# Varying a minibinder against quinol monooxygenase

The target is quinol monooxygenase, or possibly one domain of it: MYTVAVSFIVPADRRDEFVAAALEDGRRSTADEPGTRAFDLITDAEDPNRFYLYEAYDDEAAFDAHCEGEHFAKFFEAVGGWAEGPTWLLRGTRVADPATV

The starting design is a 74-residue minibinder: SLRREELEELLRRLRRVFRRVMRAFFRIGKNFPVPEQADDEEREEMEEFQERMMRFRREFHRIREELERRIEQQ

The site spans a helical stretch of the target, a loop and a strand. The helical part offers acidic E60, D64, E68 and E77 alongside aromatic F72 and F76. The glycine-rich loop, G80 to P86, presents backbone for hydrogen bonding and leads into the strand, T87 to R91. The binder lays its first helix along the helical part, its connecting loop beside the strand, and its second helix over the target's loop.

Every structure and outcome here is a model's prediction, and none has been checked at the bench. Each round makes one or two swaps in the incumbent, the best design so far.

Round 1. H61Q replaces a histidine in the binder's second helix that rests against target G81. Predicted affinity rises, and the variant becomes the incumbent. The glutamine hydrogen-bonds to the G81 backbone, while farther away binder G29 and K30 gain backbone hydrogen bonds to target W88 and R91, and binder R19 loses its salt bridge to target E77. A flexible amide may suit this loop's exposed backbone, though the benefit could also lie elsewhere.

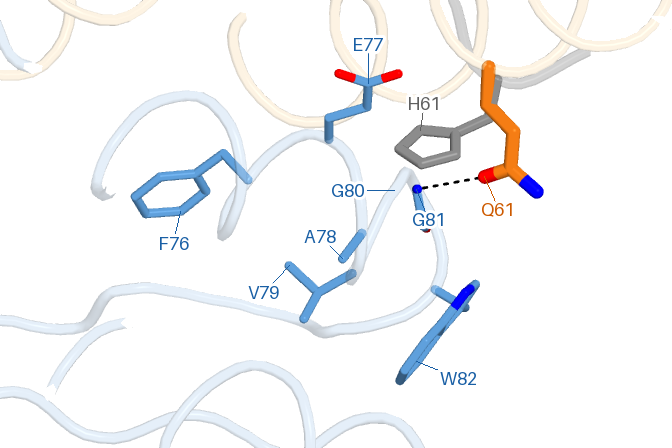
H61Q beside target G80, G81 and W82, with the old side chain in gray, the new one in orange and target residues in blue. Each close-up shows one of several predicted models, with close polar atoms joined by dashes; a bond that most other predictions lack is treated as absent in the text.

Round 2. R19N/M22W changes the first helix, where R19 touches target A73 and M22 lies against target F72 and F76. Predicted binding is far weaker, and the pair is dropped. The variant cannot be placed reliably on the target, so its contacts are unknown. Tryptophan may be too bulky for the methionine's space, but the two swaps cannot be judged separately.

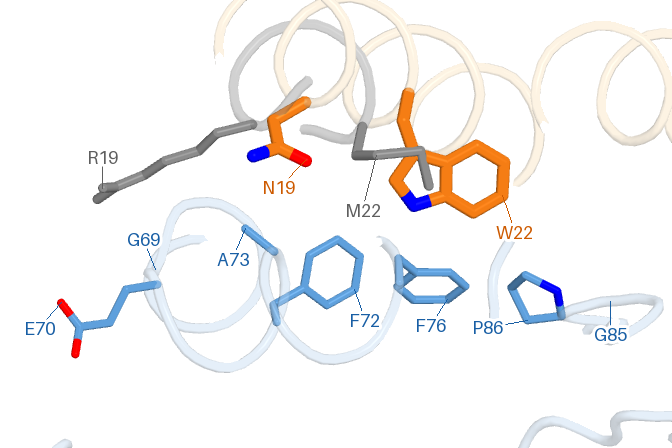
R19N/M22W with target F72, A73 and F76.

Round 3. G29A adds a methyl group near the end of the first helix, where the glycine's backbone hydrogen-bonds to target W88. The variant ranks about level with the incumbent, so glycine stays. Alanine makes the same bond, which needs no particular side chain. Binder F26 and K30 lose contact with W88 while binder P35 gains it, apparently to little net effect.

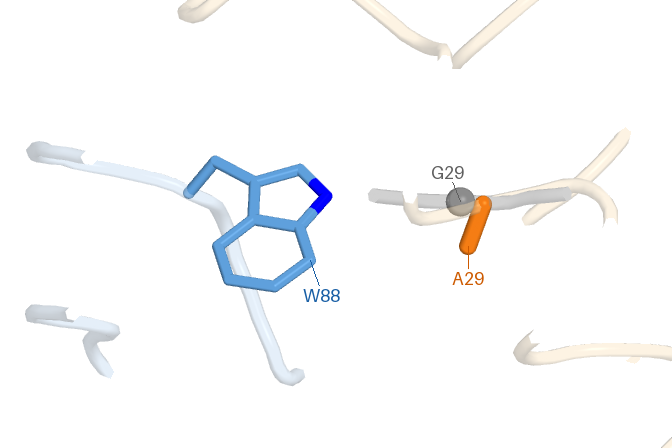
G29A next to target W88.

Round 4. R57N/Q61R alters the second helix. Binder R57 leans on target F76 and hydrogen-bonds to the backbone of G80, A83 and G85, while binder Q61 bonds to target G81. Predicted affinity falls sharply, and neither swap is kept. The asparagine only touches G80, and the new arginine sits near the like charge of target R14. Lost anchoring and repulsion could both contribute.

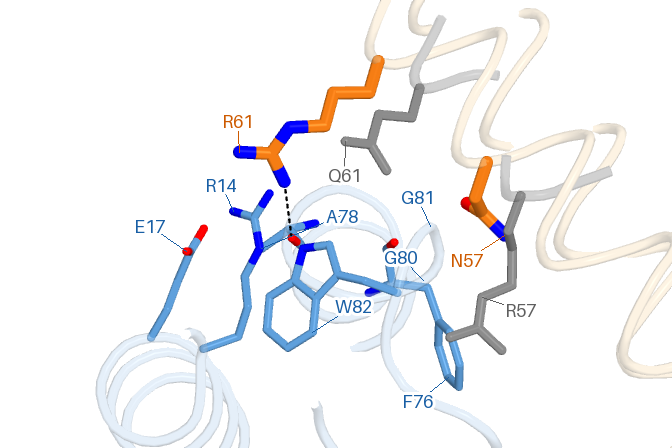
R57N/Q61R with target R14, F76, G80 and G81.

Round 5. R57W puts a large aromatic group in place of the arginine that links target F76 to the loop backbone. This design is expected to be a much weaker binder and is set aside. Tryptophan touches target E77 and V79 through W82, and hydrogen-bonds to the backbone of F76 and E77. However, the original loop bonds go, both position 57 and binder F18 stop packing against F76, and binder F26 and M53 leave target P86. The new contacts seem a poor trade for that hydrophobic packing.

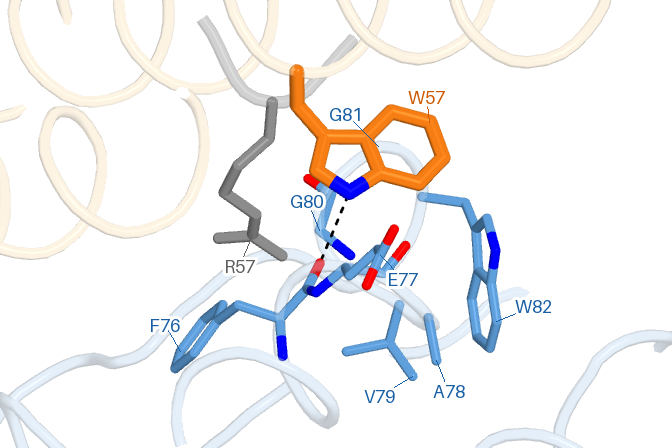
R57W along target residues F76 to W82.

Round 6. R15K/R57Y exchanges two binder arginines: R15, which forms a salt bridge from the first helix to target E77, and R57, with its hold on target F76 and the loop. Predicted affinity is essentially unchanged, and the incumbent stands. The lysine only grazes E77. The tyrosine makes none of the loop hydrogen bonds but lies against F76 and G80, which suggests that a well-placed ring can compensate for them, at least in this pairing.

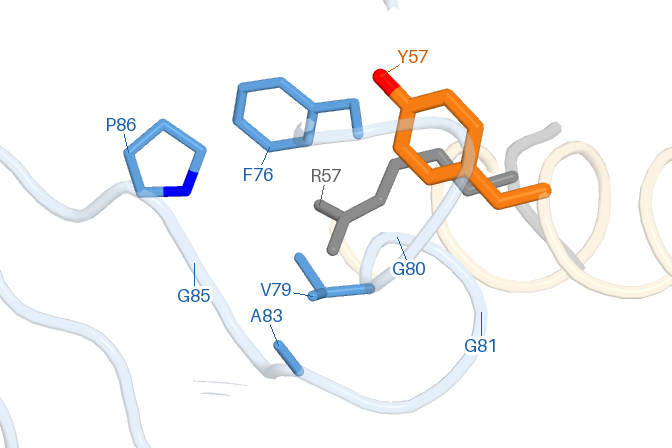
R57Y with target F76, G80, A83 and G85.

Round 7. R19H changes the first-helix residue that touches target A73. The ranking hardly moves, so arginine remains. Histidine touches A73 too, suggesting that this contact does not depend on arginine's length or charge.

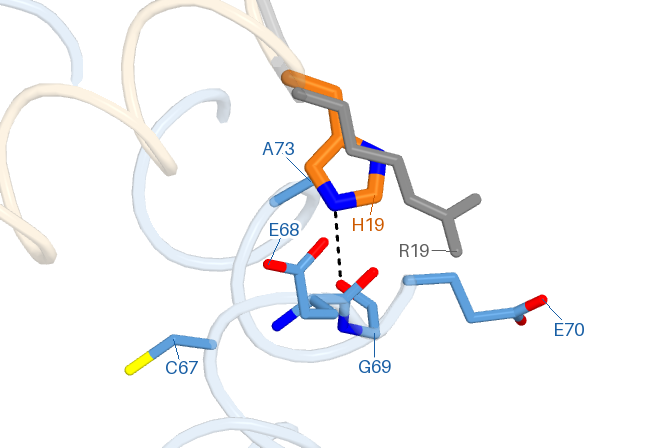
R19H near target G69, E70 and A73.

Round 8. R27K/R58A replaces a first-helix arginine that forms a salt bridge with target E68 and a second-helix arginine that rests on target G81. The variant ranks higher, and both swaps carry forward. The lysine has no steady partner, and the alanine only brushes G80 and G81. Elsewhere, binder R19, P35 and Q50 gain contacts with target G69, T87 and G85, respectively. The binder may settle better overall, but the local contacts do not explain the gain, and neither swap can take sole credit.

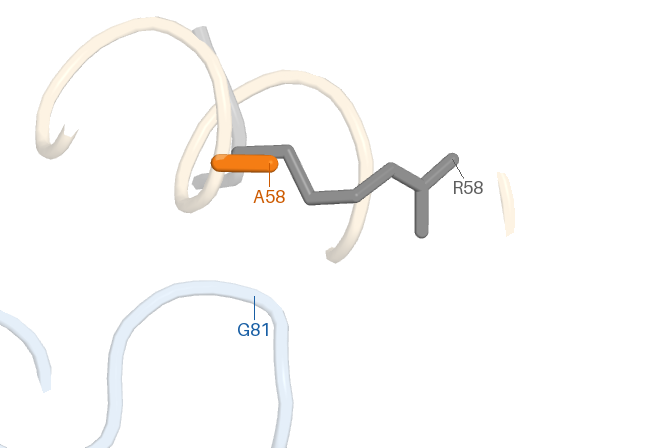
R58A beside target G81.

Round 9. R57N, now alone, shortens the binder side chain that lies against target F76 and G80 and bonds to the loop backbone. Predicted affinity decreases steeply, and arginine is retained. Asparagine keeps only the G80 contact, probably because it is too short to span F76 and the loop. This swap could therefore account for much of the loss in round 4.

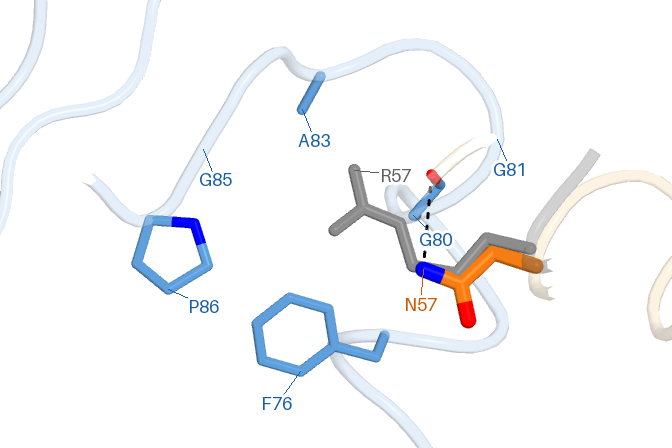
R57N with target F76, G80, A83 and G85.

Round 10. K30T changes the end of the first helix. The lysine forms salt bridges with target E60 and D64, touches F63 and W88, and hydrogen-bonds through its backbone to R91. The variant ranks far lower and is discarded. No dependable bound arrangement emerges for it. A short, neutral threonine presumably cannot replace a side chain that offers both a hydrocarbon stem to the aromatics and a positive tip to the acids.

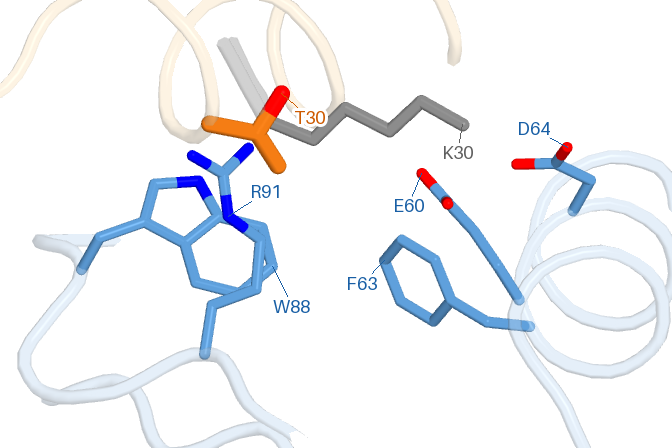
K30T among target E60, F63, D64, W88 and R91.

Round 11. F32L/Q50E pairs a loop swap with one in the second helix. Binder F32 bonds through its backbone to target R91, while binder Q50 touches target G85 and hydrogen-bonds to T87 and the P86 backbone. Predicted binding is weaker, so the incumbent holds. Leucine preserves the R91 bond. Glutamate keeps T87 but shifts its backbone partner to G85, and binder G29 loses its bond to target W88. Charged glutamate cannot donate a hydrogen bond to a backbone carbonyl as glutamine can, a plausible cause, though F32L may contribute.

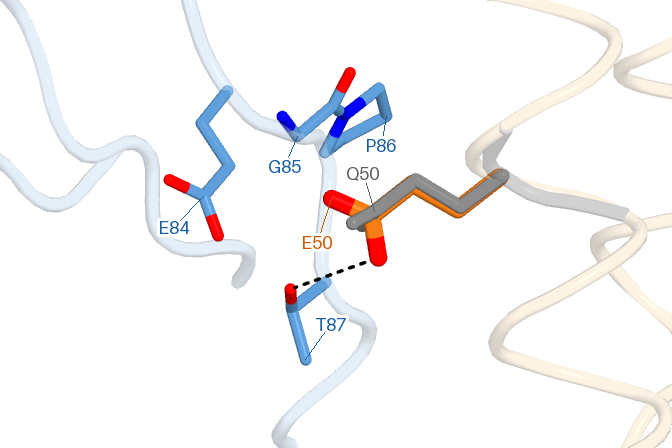
Q50E with target G85, P86 and T87.

Round 12. V34M lengthens a residue in the binder's loop that touches target L89. Predicted binding is about as strong as before, and valine stays. Methionine spreads along the target strand from W88 to R91, while binder K30 loses contact with target F63 and binder P35 with target T87. The gains and losses may simply cancel.

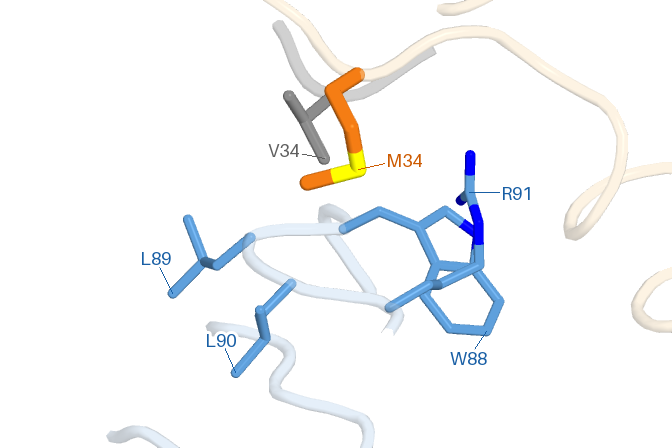
V34M along target W88, L89, L90 and R91.

Round 13. Q61H restores the binder's starting histidine at a position where glutamine now only skims target G80, G81 and W82. Predicted affinity decreases, and glutamine keeps its place. The histidine makes just a glancing contact with target E77. The preference agrees with round 1, but such sparse contacts do not explain it.

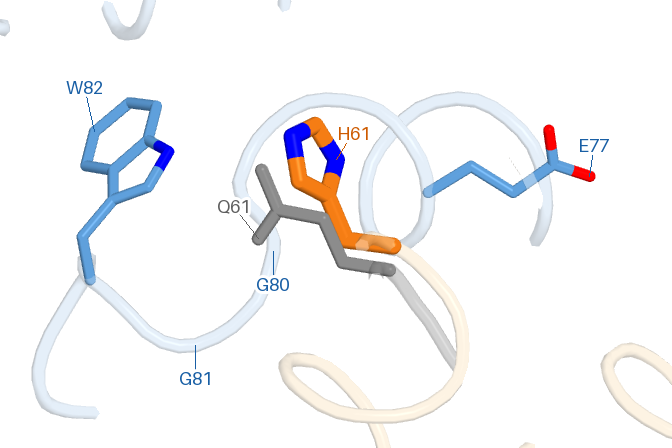
Q61H near target E77, G80, G81 and W82.

Round 14. F26Y adds a hydroxyl to a first-helix ring nestled among target C67, F72, F76, P86 and W88. The result is expected to be a weaker binder and is not kept. Tyrosine hydrogen-bonds to target D64 and touches F63, retaining C67 and F72 but leaving F76, P86 and W88. The hydroxyl appears to draw the ring toward a polar partner at the expense of its hydrophobic seat.

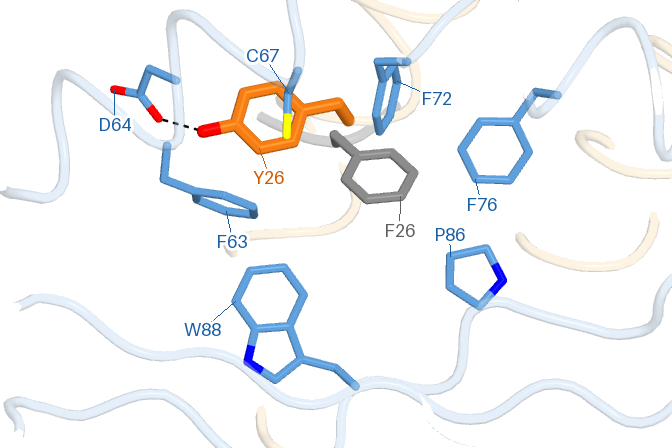
F26Y among target D64, C67, F72, F76, P86 and W88.

Round 15. Q50Y/M53L changes neighboring turns of the second helix. Q50 hydrogen-bonds to target T87 and the P86 backbone, and M53 rests on that same proline. Predicted affinity falls a long way, and both swaps are dropped. The bound position is too uncertain to read contacts from. Tyrosine may crowd the glutamine's polar site, or branched leucine may fit the proline poorly.

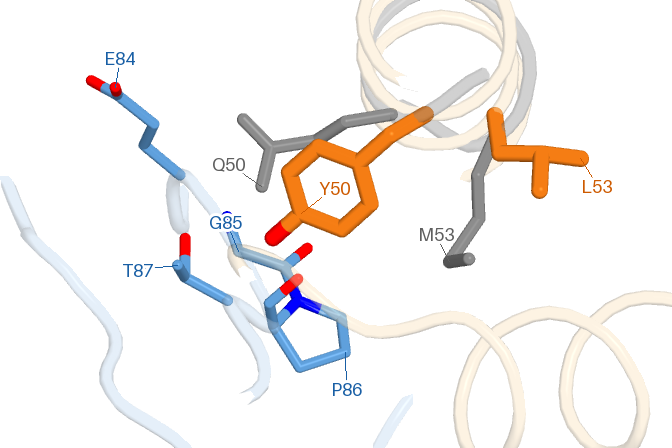
Q50Y/M53L, laid onto the earlier design's pose, with target E84, G85, P86 and T87.

Round 16. P35V replaces a proline in the binder's loop that touches target T87. Predicted binding is stronger, making this the new incumbent. Valine keeps the T87 contact and adds a backbone-to-backbone hydrogen bond with target W88, while binder V34 gains contacts with target W88 and L90. Proline lacks a backbone NH and restricts the chain's shape, so replacing it probably lets the loop pair more closely with the strand.

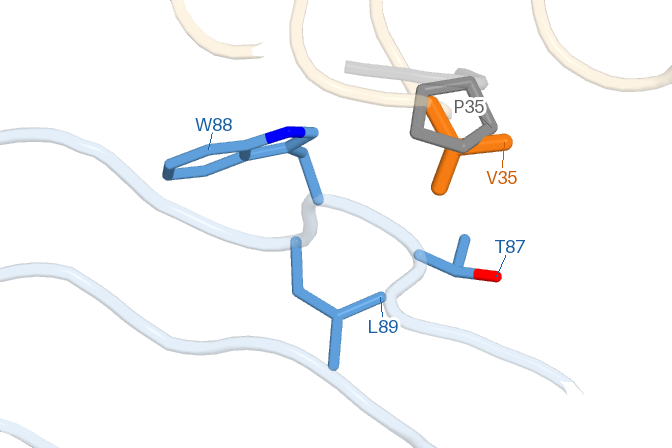
P35V beside target T87, W88 and L89.

Round 17. R57S puts a small polar residue where the binder's arginine contacts target F76 and bonds to the backbone of G80, A83 and G85. The design ranks lower and is passed over. Serine touches only G80 and, like asparagine, seems to lack the necessary reach. The first helix also trades contacts, with binder R19 leaving target E68 through E70 for a salt bridge with E77.

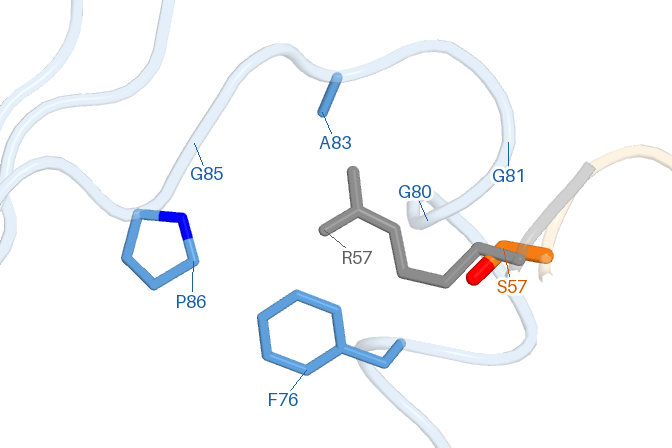
R57S with target F76, G80, A83 and G85.

Round 18. R23P places a proline in the first helix, where arginine lies against target E68. Predicted affinity holds roughly steady, and the swap is not adopted. Proline touches target C67 and E68, and binder R19 gains a salt bridge with target E77. Proline usually strains a helix, so the tolerance is unexpected, although the new contacts may offset some cost.

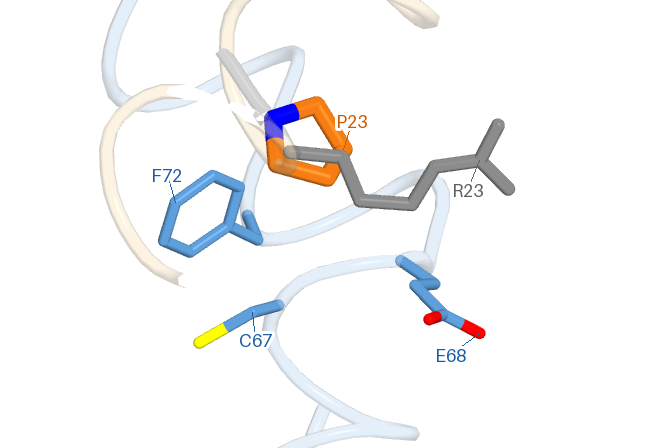
R23P near target C67, E68 and F72.

The best design overall is the incumbent from round 16, which carries R27K/P35V/R58A/H61Q. It ranks far higher than the start, and its interface is predicted with confidence.

Its sequence is: SLRREELEELLRRLRRVFRRVMRAFFKIGKNFPVVEQADDEEREEMEEFQERMMRFRAEFQRIREELERRIEQQ

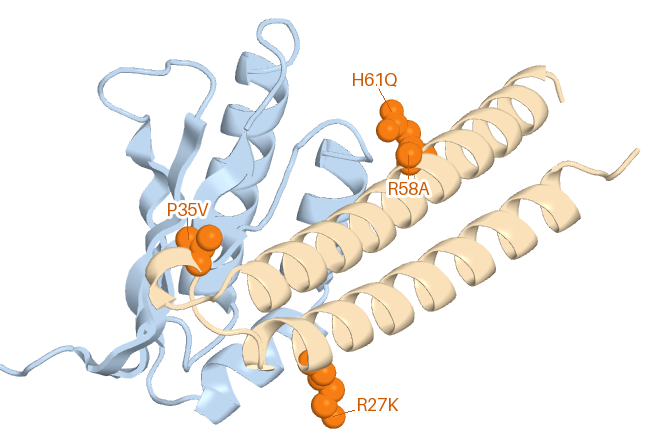
The final complex, with the target in pale blue, the binder in pale orange and the side chains that differ from the start as orange spheres.

So what does this target want from a binder? On the first helix, the predictions favor a hydrophobic face with positive charges at either end. Binder F18, M22 and F26 cover target F76, and phenylalanine is preferred to tyrosine at 26. Binder K30 supplies the length and charge to meet target E60 and D64, while binder R15 pairs with target E77. There is some latitude nearby, since R19H, R23P and G29A each leave the ranking about where it was.

On the second helix, the predictions favor a side chain at 57 that packs against both target F76 and the adjoining loop. Arginine does so while donating hydrogen bonds to the backbone, and tyrosine is tolerated alongside R15K. Asparagine, serine and tryptophan all lose that F76 packing and rank lower. Glutamine is preferred to histidine at 61, and the best design keeps glutamine at 50 and methionine at 53 around target P86. The arginines at 27 and 58 are better replaced, as a pair, by lysine and alanine.

In the binder's loop, the predictions favor a backbone able to pair with the target strand, with valine in place of proline at 35 and a hydrophobic neighbor at 34. Across the interface, they argue against short side chains at 30 and 57, a hydroxyl on the ring at 26, and the combinations R19N/M22W, F32L/Q50E and Q50Y/M53L.